# Side-chain swaps in an antibody Fv against an archaeal ribosomal protein domain

The target was a ribosomal protein eL8/eL30/eS12/Gadd45 domain-containing protein from unclassified Candidatus Altiarchaeales.

Target sequence: MKKLTKNLDIMLKTGEALMGSNSVMKRLLTGKAKLVLFTENCPDDIKERVVYYSRLAKTPCHEIKASSLELGSMCKTQYPVSVMAIINQGDSEITELFK

Starting Fv, numbered sequentially along each chain: VH: QVQLQQSGPGLVKPSGTLSLTCAVSGASIDEYHDESWVRQSPGRGLEWIGGIFGLEKTYYSPSLKSRVTMSVDQPKNQFSLHLTSVTAADTAVYYCARLEVGSFYWGQGTLVTVSS VL: DIQLTQSPSSLSVSVGDRVTITCRASQAIDGFLAWYQQKPGKAPKLLLYAVDSLQSGVPSRFSGSGSGTDFTLTISSLQPEDFATYYCQHFFPKQFFGGGTKVEIK

Structure prediction before any mutation:
Amino acid sequence: MKKLTKNLDIMLKTGEALMGSNSVMKRLLTGKAKLVLFTENCPDDIKERVVYYSRLAKTPCHEIKASSLELGSMCKTQYPVSVMAIINQGDSEITELFK
Amino acid sequence: QVQLQQSGPGLVKPSGTLSLTCAVSGASIDEYHDESWVRQSPGRGLEWIGGIFGLEKTYYSPSLKSRVTMSVDQPKNQFSLHLTSVTAADTAVYYCARLEVGSFYWGQGTLVTVSS
Amino acid sequence: DIQLTQSPSSLSVSVGDRVTITCRASQAIDGFLAWYQQKPGKAPKLLLYAVDSLQSGVPSRFSGSGSGTDFTLTISSLQPEDFATYYCQHFFPKQFFGGGTKVEIK
């Protein structure tokens, strides 16, 4: 949790991410992402889609131990975030947290 | 380049079993890609029969589920279709296919006729 | 399960015409729609994936658009080699195909 929060902050300042299930899934079909994260309270049908398209795109995909409210807070959004994609990790080590 | 080569008999007797095999070259059957079978009746549209997703999960069309099985032979890099209890309604061109992001690969097609 | 309805089922056109084919889904899909071209005796050929992404080697006269339930394939200036049948497809993980649109010479 603390390592994730630190790396998200660095990644958002020096890198690039997409937030929201629709934006993430379209990126998986058309482009490259480094990592996909989804929250523990992500709806099951969205989890199944994200996992399926991440596998097809050969993109690492992991559940994090956080709610969508917590992830939104970590990313300093004004809304819950249940799915996000790391496009460019910048100066962070966020991809290394998940191997 | 990835190529899909189909084999199997083009004539099957009613109540018999339709069996087709698809050999993959230029890529491996693996956990990242889906292998599937699709058929097309003469003068009709495309119908998905089923698929094997990432070597783990097999899905079948609800209308064919009771009669269809699919399998992978990883050492031979092949995947197969078996459809039992065939009738004239199963006469079609059968295609194997491989789904990758940004690419769909199709076999050459096999006309299978169900006739006595 | 999702149903894809294509319209028209056929059309007669001339070389140089702008051709528009529609695909309507029975429920919203997340932009995971592909378009195929098929000529007699041949396997289908992928033209577009993810609604508007052009497959490598496909001429730029082909384009796609749409969202939600309504999707469109456009051929900006029809060429002689474009007379064929066109299909839309959605997948997750089951695959769904439209009924096809036959594009014929006038």
């Amino acid at each position: 949790m603390k390592k994730l929060t630190k790396n998200l902050d660095i990644m958002l300042k020096t890198g690039e991410a997409l937030m929201g299930s629709n934006s993430v899934m379209k990126r998986l079909l058309t482009g490259k992402a480094k990592l996909v994260l989804f929250t523990e309270n992500c709806p099951d049908d969205i989890k199944e889609r994200v996992v399926y398209y991440s596998r097809l795109a050969k993109t690492p995909c992991h559940e994090i131990k956080a709610s969508s409210l917590e992830l939104g807070s970590m990313c300093k959004t004004q809304y819950p975030v249940s799915v996000m994609a790391i496009i460019n990790q910048g100066d962070s080590e966020i991809t290394e947290l998940f191997k | 380049q990835v190529q899909l080569q189909q084999s199997g008999p083009g004539l099957v007797k009613p109540s018999g079993t339709l069996s087709l095999t698809c050999a993959v070259s230029g890529a491996s059957i693996d956990e990242y890609h889906d292998e599937s079978w699709v058929r097309q009746s003469p003068g009709r549209g495309l119908e998905w029969i089923g698929g094997i997703f990432g070597l783990e999960k097999t899905y079948y069309s609800p209308s064919l589920k009771s009669r269809v099985t699919m399998s992978v032979d990883q050492p031979k890099n092949q995947f197969s279709l078996h459809l039992t209890s065939v009738t004239a309604a199963d006469t079609a061109v059968y295609y194997c296919a491989r789904l990758e992001v940004g690419s769909f690969y199709w076999g050459q097609g096999t006309l299978v006729t169900v006739s006595s | 399960d999702i149903q894809l309805t294509q319209s028209p089922s056929s059309l007669s056109v001339s070389v140089g015409d702008r051709v528009t084919i529609t695909c309507r889904a029975s429920q919203a899909i997340d932009g995971f729609l592909a378009w195929y071209q098929q000529k007699p005796g041949k396997a289908p050929k992928l033209l577009l994936y993810a609604v508007d992404s052009l497959q490598s080697g496909v001429p730029s006269r082909f384009s796609g658009s749409g969202s939600g339930t309504d999707f469109t394939l456009t051929i900006s200036s029809l060429q002689p080699e474009d007379f064929a049948t066109y299909y839309c497809q959605h997948f997750f993980p089951k695959q769904f195909f439209g009924g096809g649109t036959k594009v014929e010479i006038k």

All structures and changes in binding described here were computed, not measured.

Design 1. The variant with light-chain G31L and S53T was predicted to bind more tightly than the starting Fv. In CDR-L1, G31 had only grazed target L29, whereas leucine lay against target N22 and K26. In CDR-L2, threonine firmed up serine's faint contact with target T30. Light-chain F91 lost contact with target Y52. Added nonpolar surface probably helped, though neither swap could be credited alone. This became the working design.

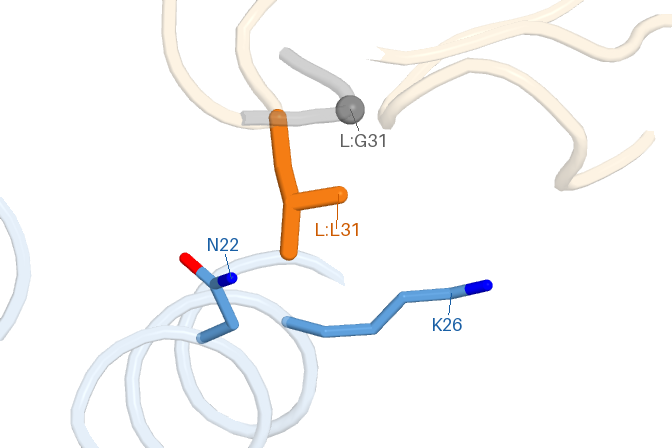
Light-chain G31L with target N22 and K26, showing the old side chain in gray, the new one in orange and target residues in blue. Dashes in these pictures mark polar contacts in a single prediction; a bond that most other predictions lack is treated as absent in the text.

Design 2. Under heavy-chain D30Q, predicted affinity went down. Neither residue at this CDR-H1 position made steady contact with the target, although light-chain L31 lost its contact with target N22. The local contacts did not explain the drop, and D30 stayed.

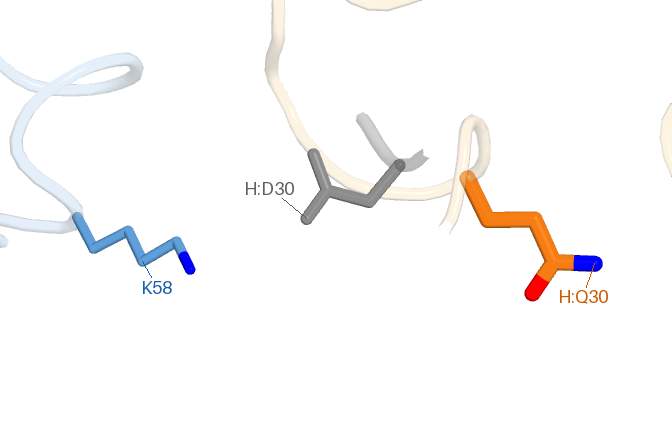
Heavy-chain D30Q with target K58.

Design 3. Light-chain P93K made the Fv stickier toward the target in the model. In CDR-L3, proline had simply rested on target Y52. Lysine kept that contact, added a backbone hydrogen bond to it, and reached target E48 to form a salt bridge. A long, positive side chain seemed to suit this spot between a ring and a carboxylate. K93 joined the working design.

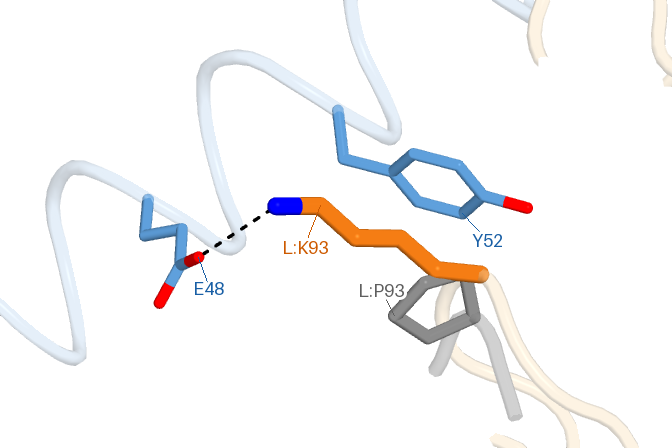
Light-chain P93K with target E48 and Y52.

Design 4. The light-chain F32Y variant was expected to bind about as tightly as the working design. Both rings sat against target M25, L29 and Y53, and light-chain F91 regained target Y52. The added hydroxyl found no hydrogen-bond partner on the target, so it apparently offered little. F32 was kept.

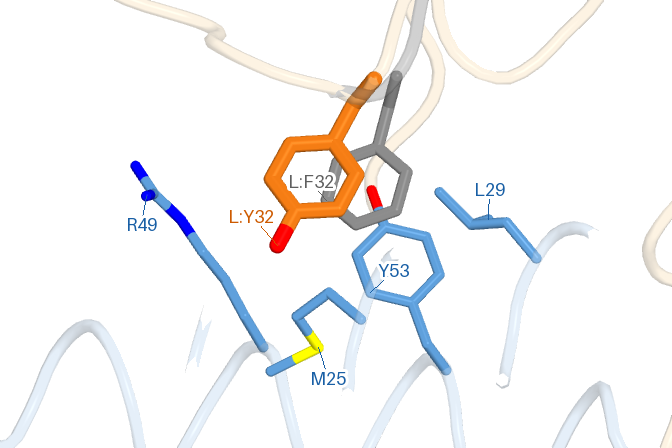
Light-chain F32Y with target M25, L29, R49 and Y53.

Design 5. With heavy-chain Y32K and light-chain F92E, computed affinity fell. Heavy-chain Y32 had made a backbone hydrogen bond to target R55 and leaned on target K58; lysine only brushed these like-charged residues. Light-chain F92 had covered target E48, R49, Y52 and Y53, while glutamate held only R49, with a salt bridge. Among other gains and losses, heavy-chain D34 lost its salt bridge to target R55. Either missing ring could have been responsible, and both swaps were dropped.

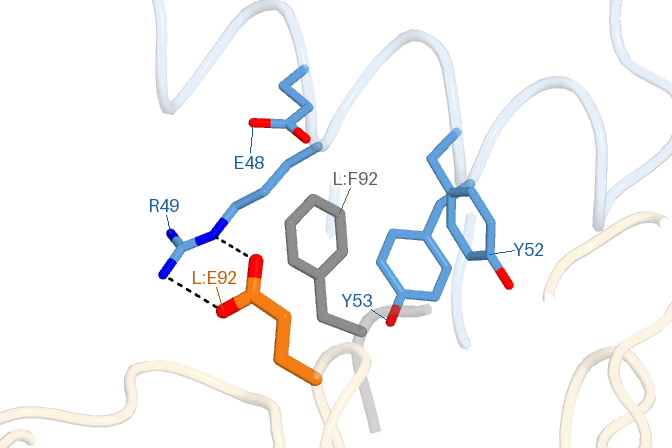
Light-chain F92E with target E48, R49, Y52 and Y53.

Design 6. Heavy-chain L99F left the modelled Fv less sticky. This CDR-H3 position still touched target L56, but two backbone hydrogen bonds disappeared, from heavy-chain Y32 to target R55 and from light-chain K93 to target Y52. Light-chain L31 picked up target M25. The bulkier ring may have nudged neighboring loops out of place, and L99 stayed.

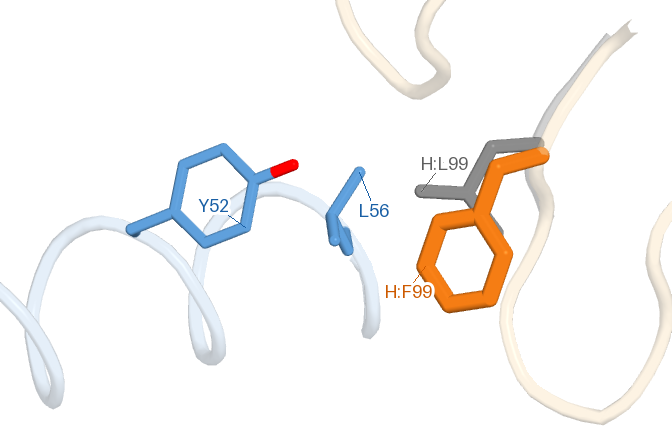
Heavy-chain L99F with target Y52 and L56.

Design 7. The heavy-chain L99H variant was predicted to bind about as tightly as the working design. Histidine only skimmed target Y52 and L56, giving up leucine's firmer contact with L56, but nothing else was lost. Its smaller ring was perhaps easier to accommodate than phenylalanine's. It was not adopted.

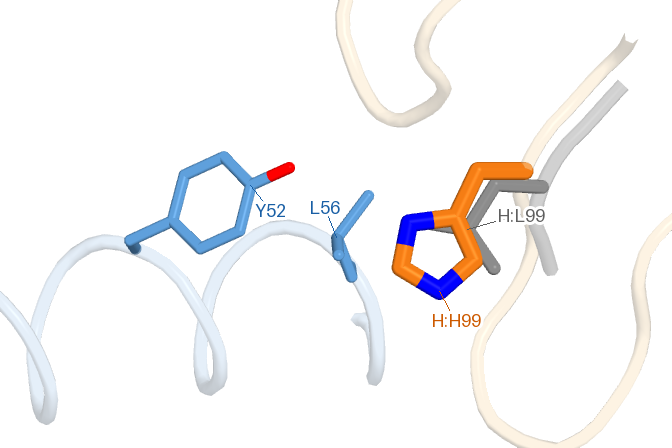
Heavy-chain L99H with target Y52 and L56.

Design 8. Under light-chain A50E, expected affinity declined. In CDR-L2, alanine had nestled against target K26 and L29. Glutamate retained only L29, and nearby light-chain D52 lost its salt bridge to K26. A target lysine might seem to invite another acid, but the larger, charged side chain probably disturbed the existing pair. A50 remained.

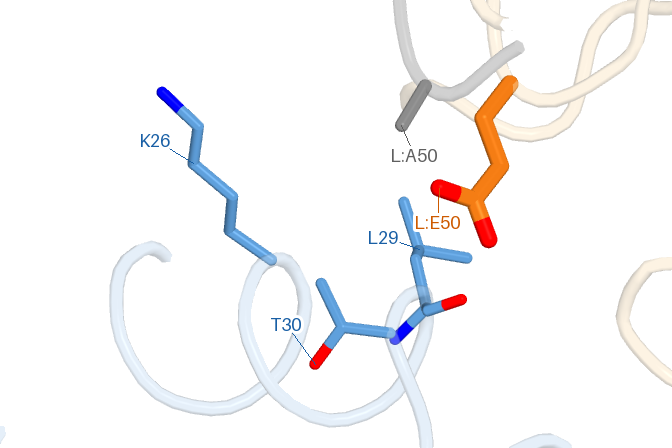
Light-chain A50E with target K26, L29 and T30.

Design 9. Heavy-chain Y32F made the Fv no more or less sticky in the prediction. Phenylalanine preserved both the backbone hydrogen bond to target R55 and the contact with target K58, suggesting that the hydroxyl was dispensable. Light-chain F91 again picked up target Y52. The working design kept Y32.

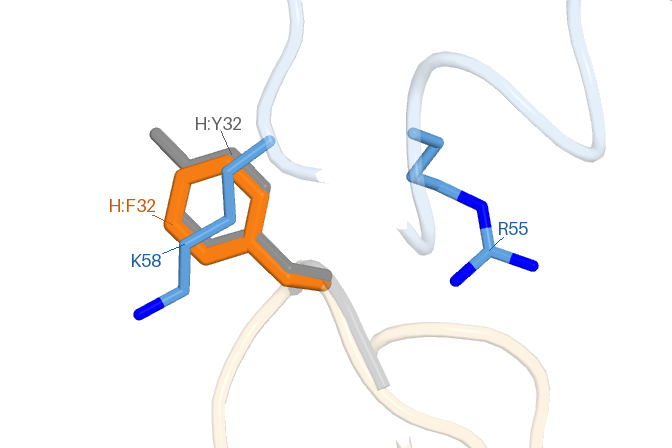
Heavy-chain Y32F with target R55 and K58.

Design 10. The light-chain F91D variant roughly matched the working design in computed binding. In CDR-L3, phenylalanine had lain against target Y53 and made a backbone hydrogen bond to it. Aspartate instead hydrogen-bonded to target Y52, and light-chain F92 also let go of Y53. The new bond may have offset these losses, so the ring did not appear essential. The swap was not kept.

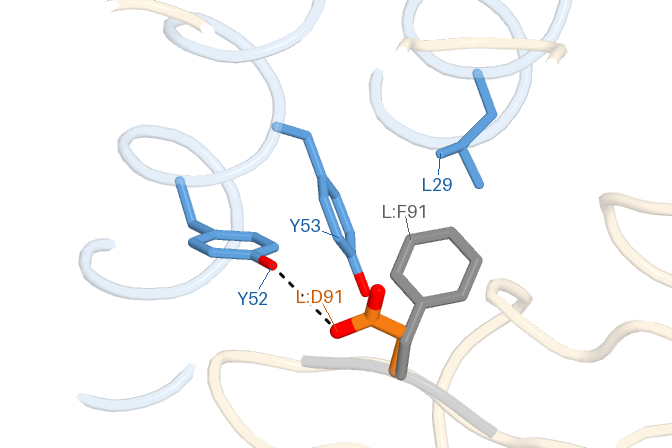
Light-chain F91D with target L29, Y52 and Y53.

Design 11. With heavy-chain E31D and G102R, predicted affinity held steady. Either acid at position 31 made a backbone hydrogen bond to target R55. In CDR-H3, G102 had hardly reached target L29, whereas arginine lay on target L29 and T30 and hydrogen-bonded to the backbone of target L28, L29 and G31. However, heavy-chain L99 lost target L56, and light-chain A50 lost target K26. Gains and losses possibly cancelled, and neither swap was carried forward.

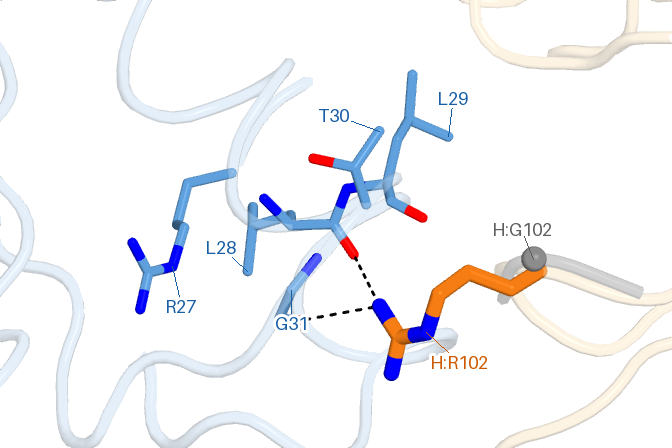
Heavy-chain G102R with target R27, L28, L29, T30 and G31.

Design 12. Heavy-chain L99H with light-chain T53H left modelled stickiness about the same. The histidines took over the existing contacts with target L56 and T30, respectively. Heavy-chain Y32 traded its backbone hydrogen bond to target R55 for simple packing, and light-chain L31 touched target M25. Both sites seemed to tolerate histidine without benefit, so the working design was unchanged.

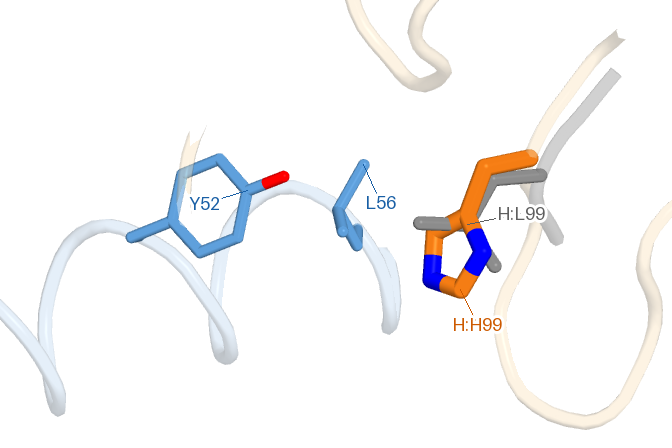
Heavy-chain L99H with target Y52 and L56.

Design 13. The variant with light-chain L31F and F92I was predicted to bind far less tightly than the working design. F31 kept target K26 but lost N22, and I92 held only target R49, abandoning E48, Y52 and Y53. Heavy-chain Y32 and D34 lost their bonds to target R55 and light-chain A50 lost target K26, though heavy-chain F53 gained target L56. As in design 5, removing F92 accompanied a decline, but the second swap prevented firm blame. Both were discarded.

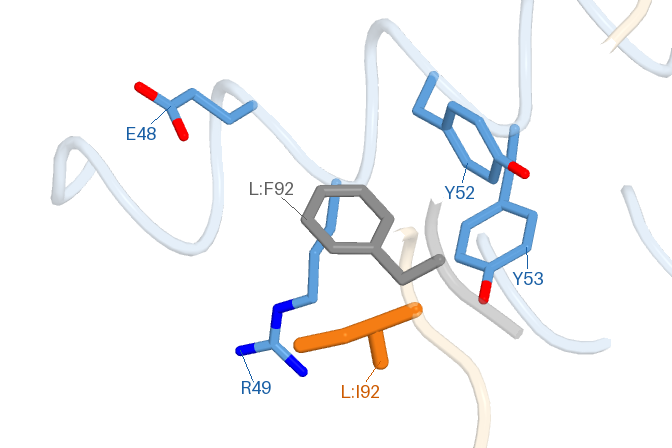
Light-chain F92I with target E48, R49, Y52 and Y53.

Design 14. Under light-chain F91L, computed affinity rose. Leucine gave up phenylalanine's contacts with target Y53 and settled against target Y52. Light-chain F92 also lost Y53, and light-chain K93 lost its backbone hydrogen bond to Y52. Leucine may have fitted against that tyrosine better than phenylalanine or aspartate, though the contacts alone did not explain the gain. L91 entered the working design.

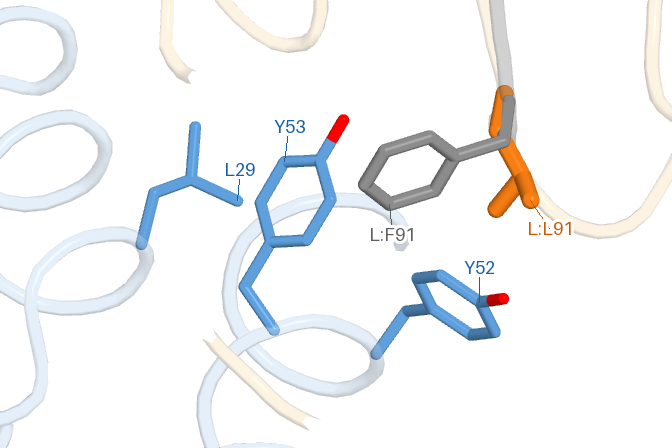
Light-chain F91L with target L29, Y52 and Y53.

Design 15. Heavy-chain G54D made no clear difference to predicted stickiness. In CDR-H2, both glycine and aspartate only grazed target R55, and no salt bridge formed despite the opposite charges. Backbone hydrogen bonds appeared from heavy-chain E31 to target R55 and from light-chain K93 to target Y52, without evident benefit. G54 stayed.

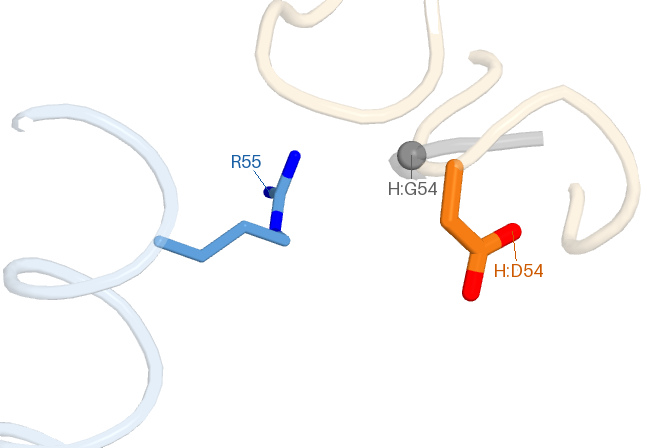
Heavy-chain G54D with target R55.

Design 16. The light-chain K93P variant, restoring the original proline, was expected to bind less tightly than the working design. By now lysine's only steady contact was with target Y52. Proline lost it, and light-chain L91 came off Y52 too. This suggested that lysine's value extended beyond the salt bridge seen in design 3. K93 was retained.

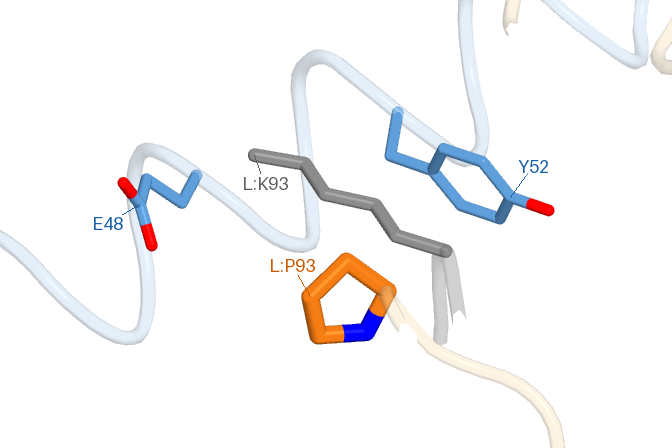
Light-chain K93P with target E48 and Y52.

Design 14 was the best overall, carrying light-chain G31L, S53T, F91L and P93K with the heavy chain unchanged. It was predicted to bind far better than the starting Fv, with moderate confidence in the modelled interface.

Final sequence: VH: QVQLQQSGPGLVKPSGTLSLTCAVSGASIDEYHDESWVRQSPGRGLEWIGGIFGLEKTYYSPSLKSRVTMSVDQPKNQFSLHLTSVTAADTAVYYCARLEVGSFYWGQGTLVTVSS VL: DIQLTQSPSSLSVSVGDRVTITCRASQAIDLFLAWYQQKPGKAPKLLLYAVDTLQSGVPSRFSGSGSGTDFTLTISSLQPEDFATYYCQHLFKKQFFGGGTKVEIK

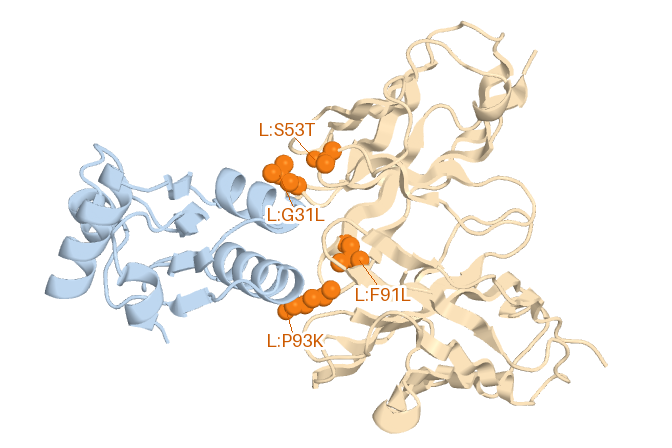
The whole final complex, with the target in pale blue, the Fv in pale orange and side chains that differ from the start as orange spheres.

The predictions favored covering the target's exposed, largely helical surface with well-fitted nonpolar groups. Around target Y52, they favored leucine at light-chain 91, lysine at 93 and, less certainly, phenylalanine at 92. Around target K26, L29 and T30, they favored a small alanine at light-chain 50 and, as a pair, leucine at 31 and threonine at 53. Position 32 of either chain accepted phenylalanine or tyrosine. Heavy-chain L99 and V101 covered target L56, with histidine tolerated at 99.

The best model also paired three acids with the target's basic residues: light-chain D30 with R49, light-chain D52 with K26, and heavy-chain D34 with R55. Extra acids brought no predicted gain. The predictions argued against glutamate at light-chain 50, proline at light-chain 93, phenylalanine at heavy-chain 99 and glutamine at heavy-chain 30, and suggested caution about replacing light-chain F92.